# A minibinder against a DUF3297 family protein

The surface covered by the binder is a patch of strands and loops on a DUF3297 family protein from Comamonadaceae. It mixes hydrophobic side chains with acidic ones, and the 87-residue helical minibinder lays its long first helix across it. All structures and binding changes described here are predictions of a computational model, not experimental observations.

Target sequence: MNETTPFPPLPDHLSIDQRSPFHVAAVFEHDVGIRLNDKERLDVAEYCISEGWVKVPAGKTLDRKGNPLLIKLKGKVEAFYL

Starting binder: QNHHKNLNYLVLLVVQIMKNMMSFLAREMVAAKIRDFDLFRRKAREIQREVMEEYLDSPKDIRQARRVMKVEEARILRRYKRALAAQ

Modelled complex:
């Protein structure tokens, strides 16, 4: 019986940017929670667990293409399904 | 995330923030064994209003975010209902 599938494994590196090679559409059929240094972050645009960082917006600043300016915050990264 | 592939990145990020806040709200309500779907809807819509007002200035972007969040709110509510039933 195959009417439901398990949640796909959360990748080591994930981006919300649909143009990124690290975008995994199947993951985004679910909701993903992120912790940085044991504190939940709700504004993570991209993470990498093995390298230990997240990218979050630096306020409301946009670049020339209208994309949010992102900053990298380093630390212990944990990803999980909500 | 929807049938429209050309959402700008700001809208994608803002939608992601709102989805996460609403999913966190649902998770906390499940953990507390709170079964109140109207409360969830009211708080979810308050989250959406506050976050969109904080980050979005363009009426086009606001319309796109609202369209996406209508679908996402329903999905998160269904998951919340299922999680309560599985307790």
């Amino acid at each position: 019986m195959n009417e439901t599938t398990p949640f796909p494994p959360l990748p080591d590196h994930l981006s919300i940017d649909q143009r990124s090679p690290f975008h995994v559409a199947a993951v985004f059929e679910h909701d993903v929670g992120i912790r940085l240094n044991d504190k939940e972050r709700l504004d993570v645009a991209e993470y990498c667990i093995s390298e230990g960082w997240v990218k979050v917006p630096a306020g409301k600043t946009l670049d020339r293409k209208g994309n949010p300016l992102l900053i990298k915050l380093k630390g212990k990264v944990e990803a999980f399904y909500l | 995330q929807n049938h429209h592939k050309n959402l700008n990145y700001l809208v994608l990020l803002v939608v992601q923030i709102m989805k996460n806040m609403m999913s966190f709200l649902a998770r906390e309500m499940v953990a507390a064994k709170i079964r109140d779907f109207d409360l969830f809807r009211r708080k979810a819509r308050e989250i959406q209003r506050e976050v969109m007002e904080e980050y979005l200035d363009s009426p086009k972007d606001i319309r796109q975010a609202r369209r996406v969040m209508k679908v996402e709110e329903a999905r998160i509510l269904r998951r919340y209902k299922r999680a309560l039933a599985a307790q």

Each mutant carries one substitution in the running best, which is initially the starting binder. Residues belong to the binder unless identified as the target's.

## Positions outside the contact surface

The first mutant has glutamate in place of Ala32, and its predicted binding outlook is neutral. Neither side chain makes steady contact with the target from this spot on the first helix. Elsewhere, Asn20 gains a hydrogen bond to the backbone of target Val32, and Arg27 no longer lies near the like-charged target Arg35. The substitution is not kept.

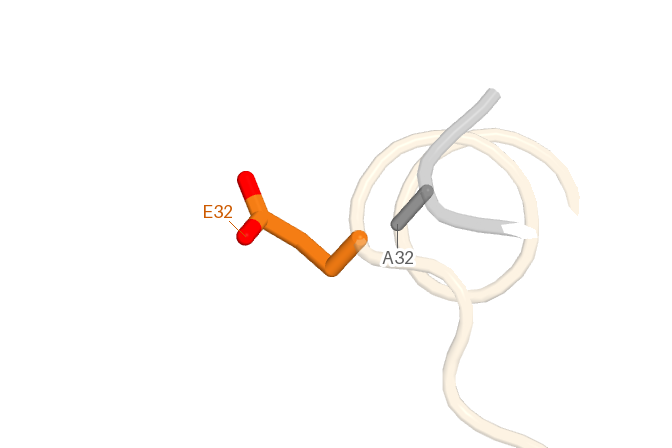
Glutamate in place of Ala32, with no target residue near enough to draw; close-ups show the old side chain in gray, the new in orange and target residues in blue. Each close-up shows one of several predicted models, with close polar atoms joined by dashes; the text follows the consensus of the predictions, so the two can differ.

With glutamate in place of Lys43, in the second helix, predicted affinity rises sharply. The contacts do not explain this, since neither residue steadily touches the target. Phe24 loses its packing on target Glu40, and Arg27 is clear of target Arg35, but that separation also occurs in the previous mutant without benefit. The charge reversal may act through the binder's own fold or its overall electrostatics. This mutant becomes the running best.

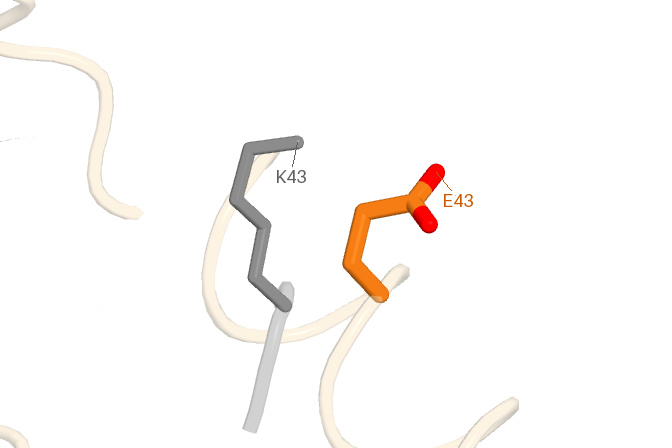
Glutamate in place of Lys43, with no target residue near enough to draw.

The predicted affinity of the mutant with glutamate in place of Leu56 comes out even with the running best. This loop position has no steady target contact in either form. Tyr55 gains packing on target Leu62 while Leu13 loses it on target Ala45, and the substitution is dropped.

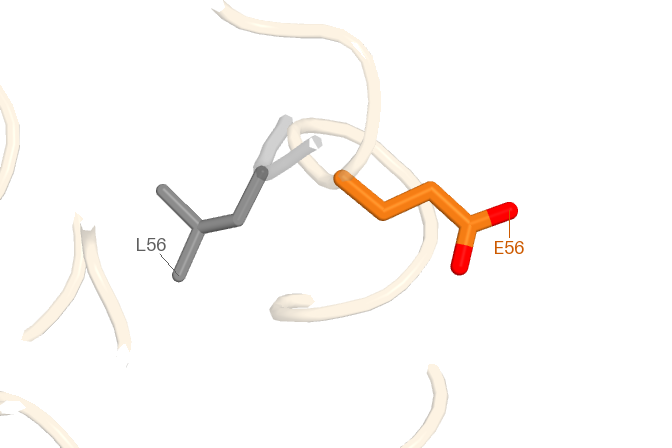
Glutamate in place of Leu56, with no target residue near enough to draw.

## The first helix and the loop before it

In terms of modelled binding, methionine in place of Leu13 is neither a gain nor a loss. Leucine packs against target Ile16, Ala45 and Pro68, and methionine exchanges the Ala45 contact for Pro57. The salt bridge from Lys19 to target Asp31 also disappears, as does Glu72's close approach to that aspartate. The hydrophobic patch seems to accept either nonpolar shape, and leucine stays.

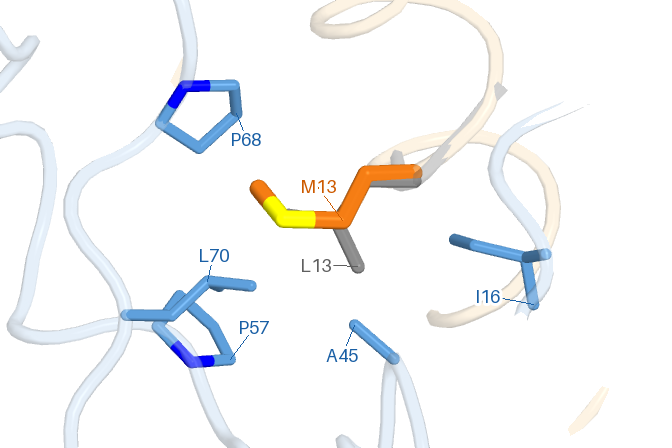
Methionine in place of Leu13, beside target Ile16, Ala45, Pro57, Pro68 and Leu70.

For aspartate in place of Asn20, the predicted outlook is strongly negative. Asparagine packs on target Leu42 and hydrogen-bonds to its backbone, whereas the mutant cannot be placed on the target with confidence. Aspartate is similar in size, but it lacks the amide hydrogen-bond donor and would bring a negative charge near target Asp43. Either difference could be responsible, and asparagine is retained.

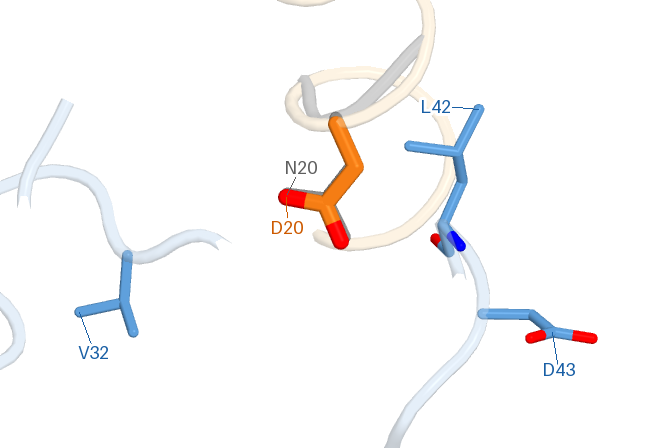
Aspartate in place of Asn20, laid onto the earlier design's pose, with target Val32, Leu42 and Asp43.

With asparagine in place of His4, computed affinity stays about where it was. The loop residue His4 has a backbone-mediated hydrogen bond with target Gln18, while asparagine only grazes that residue. This peripheral bond appears to contribute little, and the running best is unchanged.

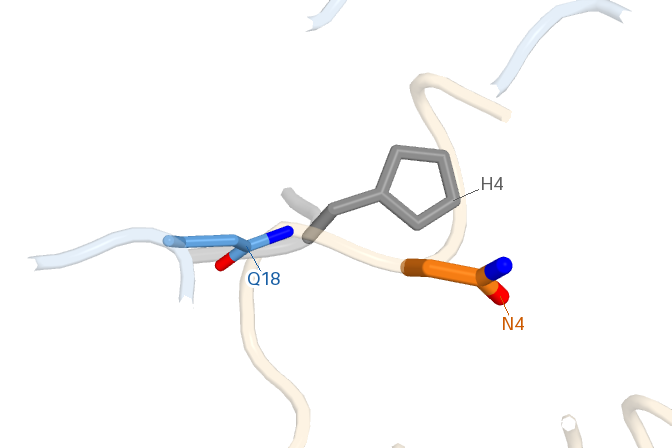
Asparagine in place of His4, near target Gln18.

## Around target Asp31, Gln18 and Lys60

The mutant with glutamate in place of Arg79 comes out level with the running best in predicted affinity. From the third helix, arginine packs against target Asp31 and forms a salt bridge with it, whereas glutamate sets a like charge beside it. Lys19 loses its bridge to Asp31 too, although Glu72 no longer lies close enough to repel it. The contacts alone would suggest a penalty, so Arg79's bridge is apparently dispensable. The substitution is not adopted.

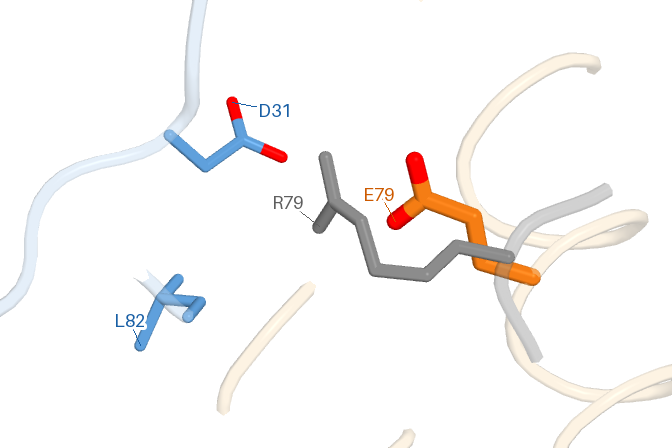
Glutamate in place of Arg79, with target Asp31 and Leu82.

In modelled binding, methionine in place of Leu12 is a long step backward. Both side chains pack on target Gln18 from the first helix. Phe24 loses contact with target Leu42, but Gln16 gains packing on target Ile16, and Ser23 gains packing and a hydrogen bond at target Asp31. These shifts do not readily account for so large a loss. Leucine's branched shape may help seat the helix, and it stays.

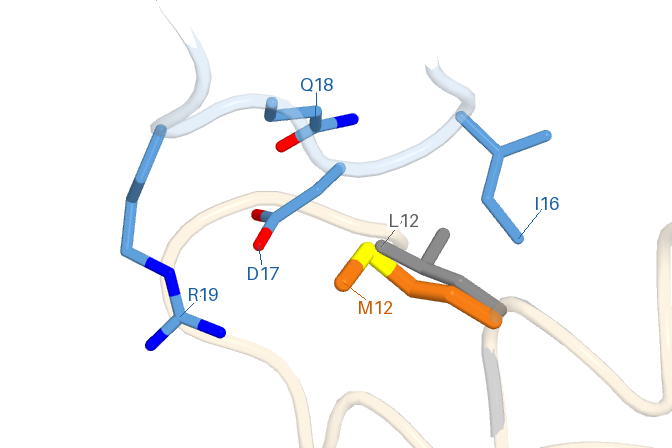
Methionine in place of Leu12, beside target Ile16, Asp17, Gln18 and Arg19.

Tyrosine in place of Glu54 has a positive predicted binding outlook. In the running best, this second-helix glutamate scarcely reaches target Lys60, whereas tyrosine packs against both Gly59 and Lys60 of that target loop. An aromatic ring can lie against the exposed backbone of a glycine and the hydrocarbon stem of a lysine, which plausibly explains the gain. Tyr54 joins Glu43 in the new running best.

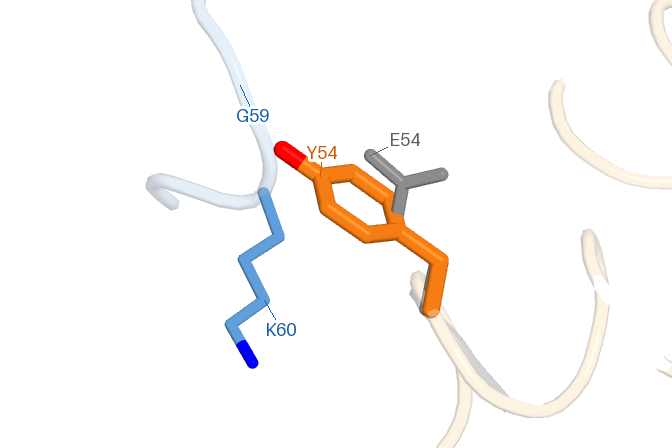
Tyrosine in place of Glu54, against target Gly59 and Lys60.

## Along the face of the first helix

With asparagine in place of Gln16, predicted affinity holds steady. Glutamine only brushes target Ile16, while the shorter amide packs on it and hydrogen-bonds to the backbone of target Val44. Leu12 meanwhile loses its contact with target Gln18, perhaps offsetting the new interactions. Glutamine remains.

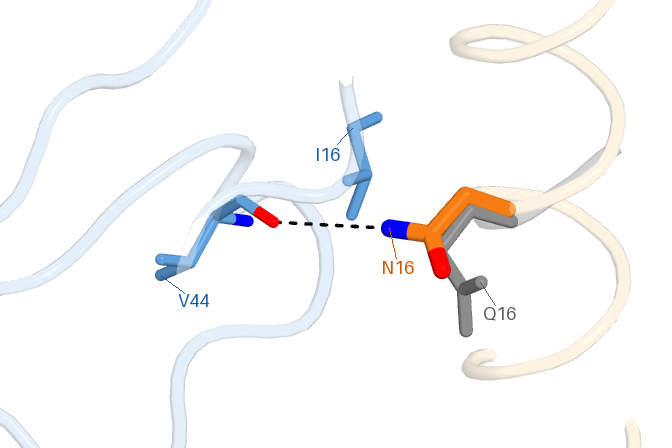
Asparagine in place of Gln16, with target Ile16 and Val44.

The computed affinity of the mutant with glutamine in place of Asn20 roughly matches the running best. The longer side chain still packs on target Leu42, but its hydrogen bonding moves from that residue's backbone to the backbone of target Asp43 and Val44. Gln16 gains packing on target Ile16, and Tyr55 loses it on target Lys60. Taken with the aspartate mutant, this suggests that a neutral amide matters more here than exact length. Asn20 is kept.

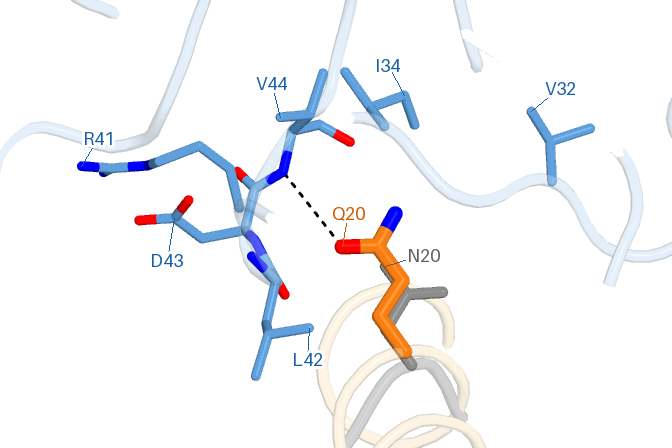
Glutamine in place of Asn20, among target Val32, Ile34, Arg41, Leu42, Asp43 and Val44.

For predicted binding, phenylalanine in place of Tyr9 brings neither gain nor loss. Both rings pack against target Ile16, Asp17, Asn67 and Pro68, and phenylalanine also reaches target Leu70. The ring seems to do the work, with little need for the hydroxyl. Tyrosine stays.

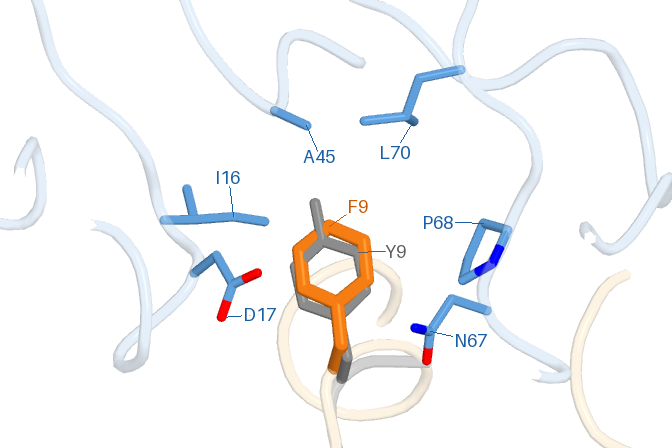
Phenylalanine in place of Tyr9, among target Ile16, Asp17, Ala45, Asn67, Pro68 and Leu70.

The predicted outlook for glutamate in place of Arg27 is markedly negative. Arginine forms a salt bridge with target Glu40 and packs on target Leu82, and glutamate preserves only the packing. Phe24 also leaves target Leu42 and Tyr54 leaves target Gly59, although Tyr9 reaches target Leu70 and Ser23 hydrogen-bonds to target Asp31. Losing the positive partner for an acidic part of the target is the likely cause, and arginine is retained.

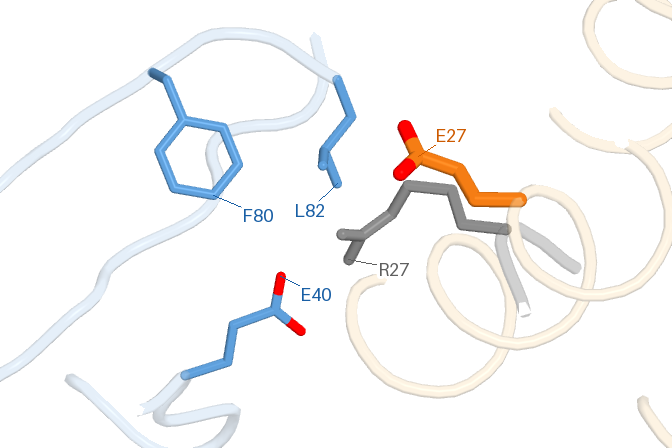
Glutamate in place of Arg27, with target Glu40, Phe80 and Leu82.

## The target's Asp31 and Pro68 regions

With glutamine in place of Arg75, modelled affinity falls. This third-helix arginine forms a salt bridge with target Asp31, whereas glutamine makes no steady target contact, and Arg79 also stops packing on the aspartate. Since even charge reversal is tolerated at position 79, Arg75 appears to be the more important partner for Asp31. It remains in place.

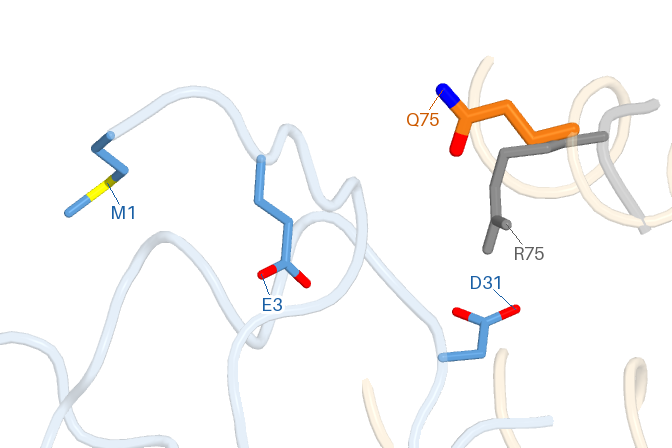
Glutamine in place of Arg75, with target Met1, Glu3 and Asp31.

The mutant with glutamate in place of Leu10 comes out behind the running best in predicted affinity. Leucine packs from the first helix onto target Leu62 and Pro68, but glutamate keeps only the proline contact, and Tyr55 loses its packing on target Lys60. A carboxylate is probably a poor match for this nonpolar surface, and the substitution is discarded.

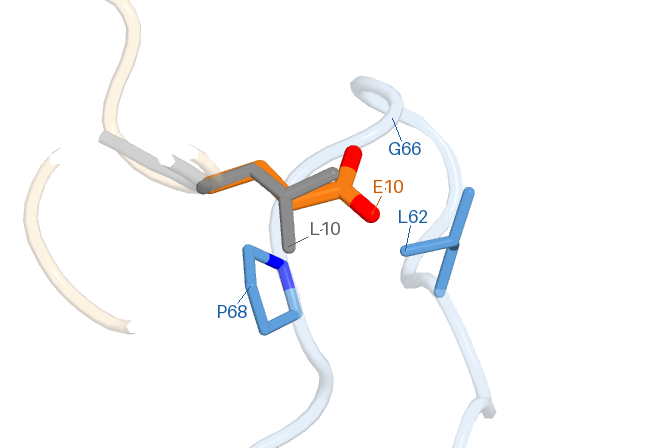
Glutamate in place of Leu10, with target Leu62, Gly66 and Pro68.

In computed binding, tyrosine in place of Ser23 is about equal to the running best. Serine, on the first helix, lightly touches target Asp31 and Leu82, while tyrosine packs on both and hydrogen-bonds to Asp31. Arg79 trades its packing on Asp31 for a hydrogen bond to the backbone of target Leu82, but Asn20 loses its bond to target Leu42 and Arg27 its packing on Leu82. The larger residue seems to gain contacts at its neighbors' expense, and serine stays.

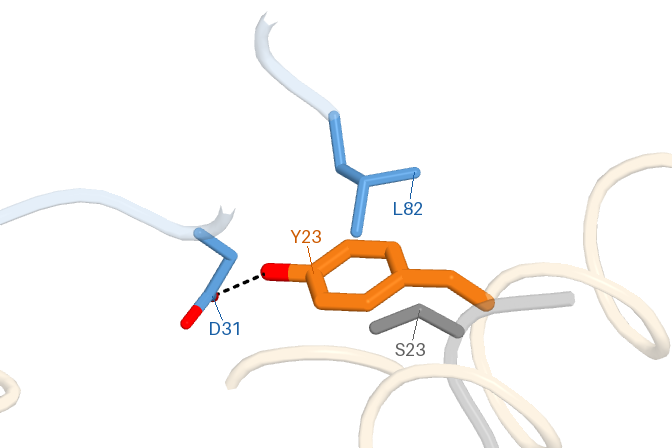
Tyrosine in place of Ser23, with target Asp31 and Leu82.

## What the target wants from a binder

The best design overall has glutamate in place of Lys43 and tyrosine in place of Glu54. Its interface is modelled with confidence, and its predicted binding is far better than that of the starting binder.

Final binder: QNHHKNLNYLVLLVVQIMKNMMSFLAREMVAAKIRDFDLFRREAREIQREVMEYYLDSPKDIRQARRVMKVEEARILRRYKRALAAQ

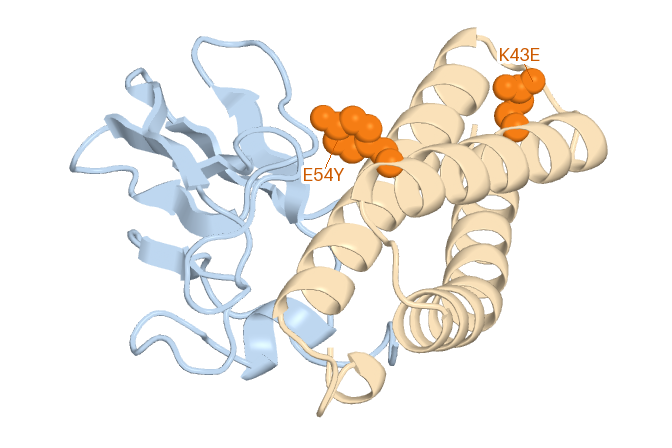
The final complex, with the target in pale blue, the binder in pale orange and the side chains that differ from the start as orange spheres.

The predictions favor a first helix that presents nonpolar side chains to the target surface around Ile16, Pro57, Leu62 and Pro68: an aromatic ring at binder position 9, leucine at 10, and leucine or methionine at 13. They also favor leucine at 12 beside target Gln18, a neutral amide at 20 beside target Leu42, and arginines at 27 and 75 to pair with target Glu40 and Asp31. On the second helix, tyrosine at 54 covers target Gly59 and Lys60, and glutamate is preferred to lysine at 43 despite having no steady target contact.

The substitutions to avoid, by the same predictions, are acidic residues at positions 10, 20 and 27, methionine at 12, and glutamine at 75. Extra contacts alone, such as those gained at positions 9, 16 and 23, bring no expected gain in affinity.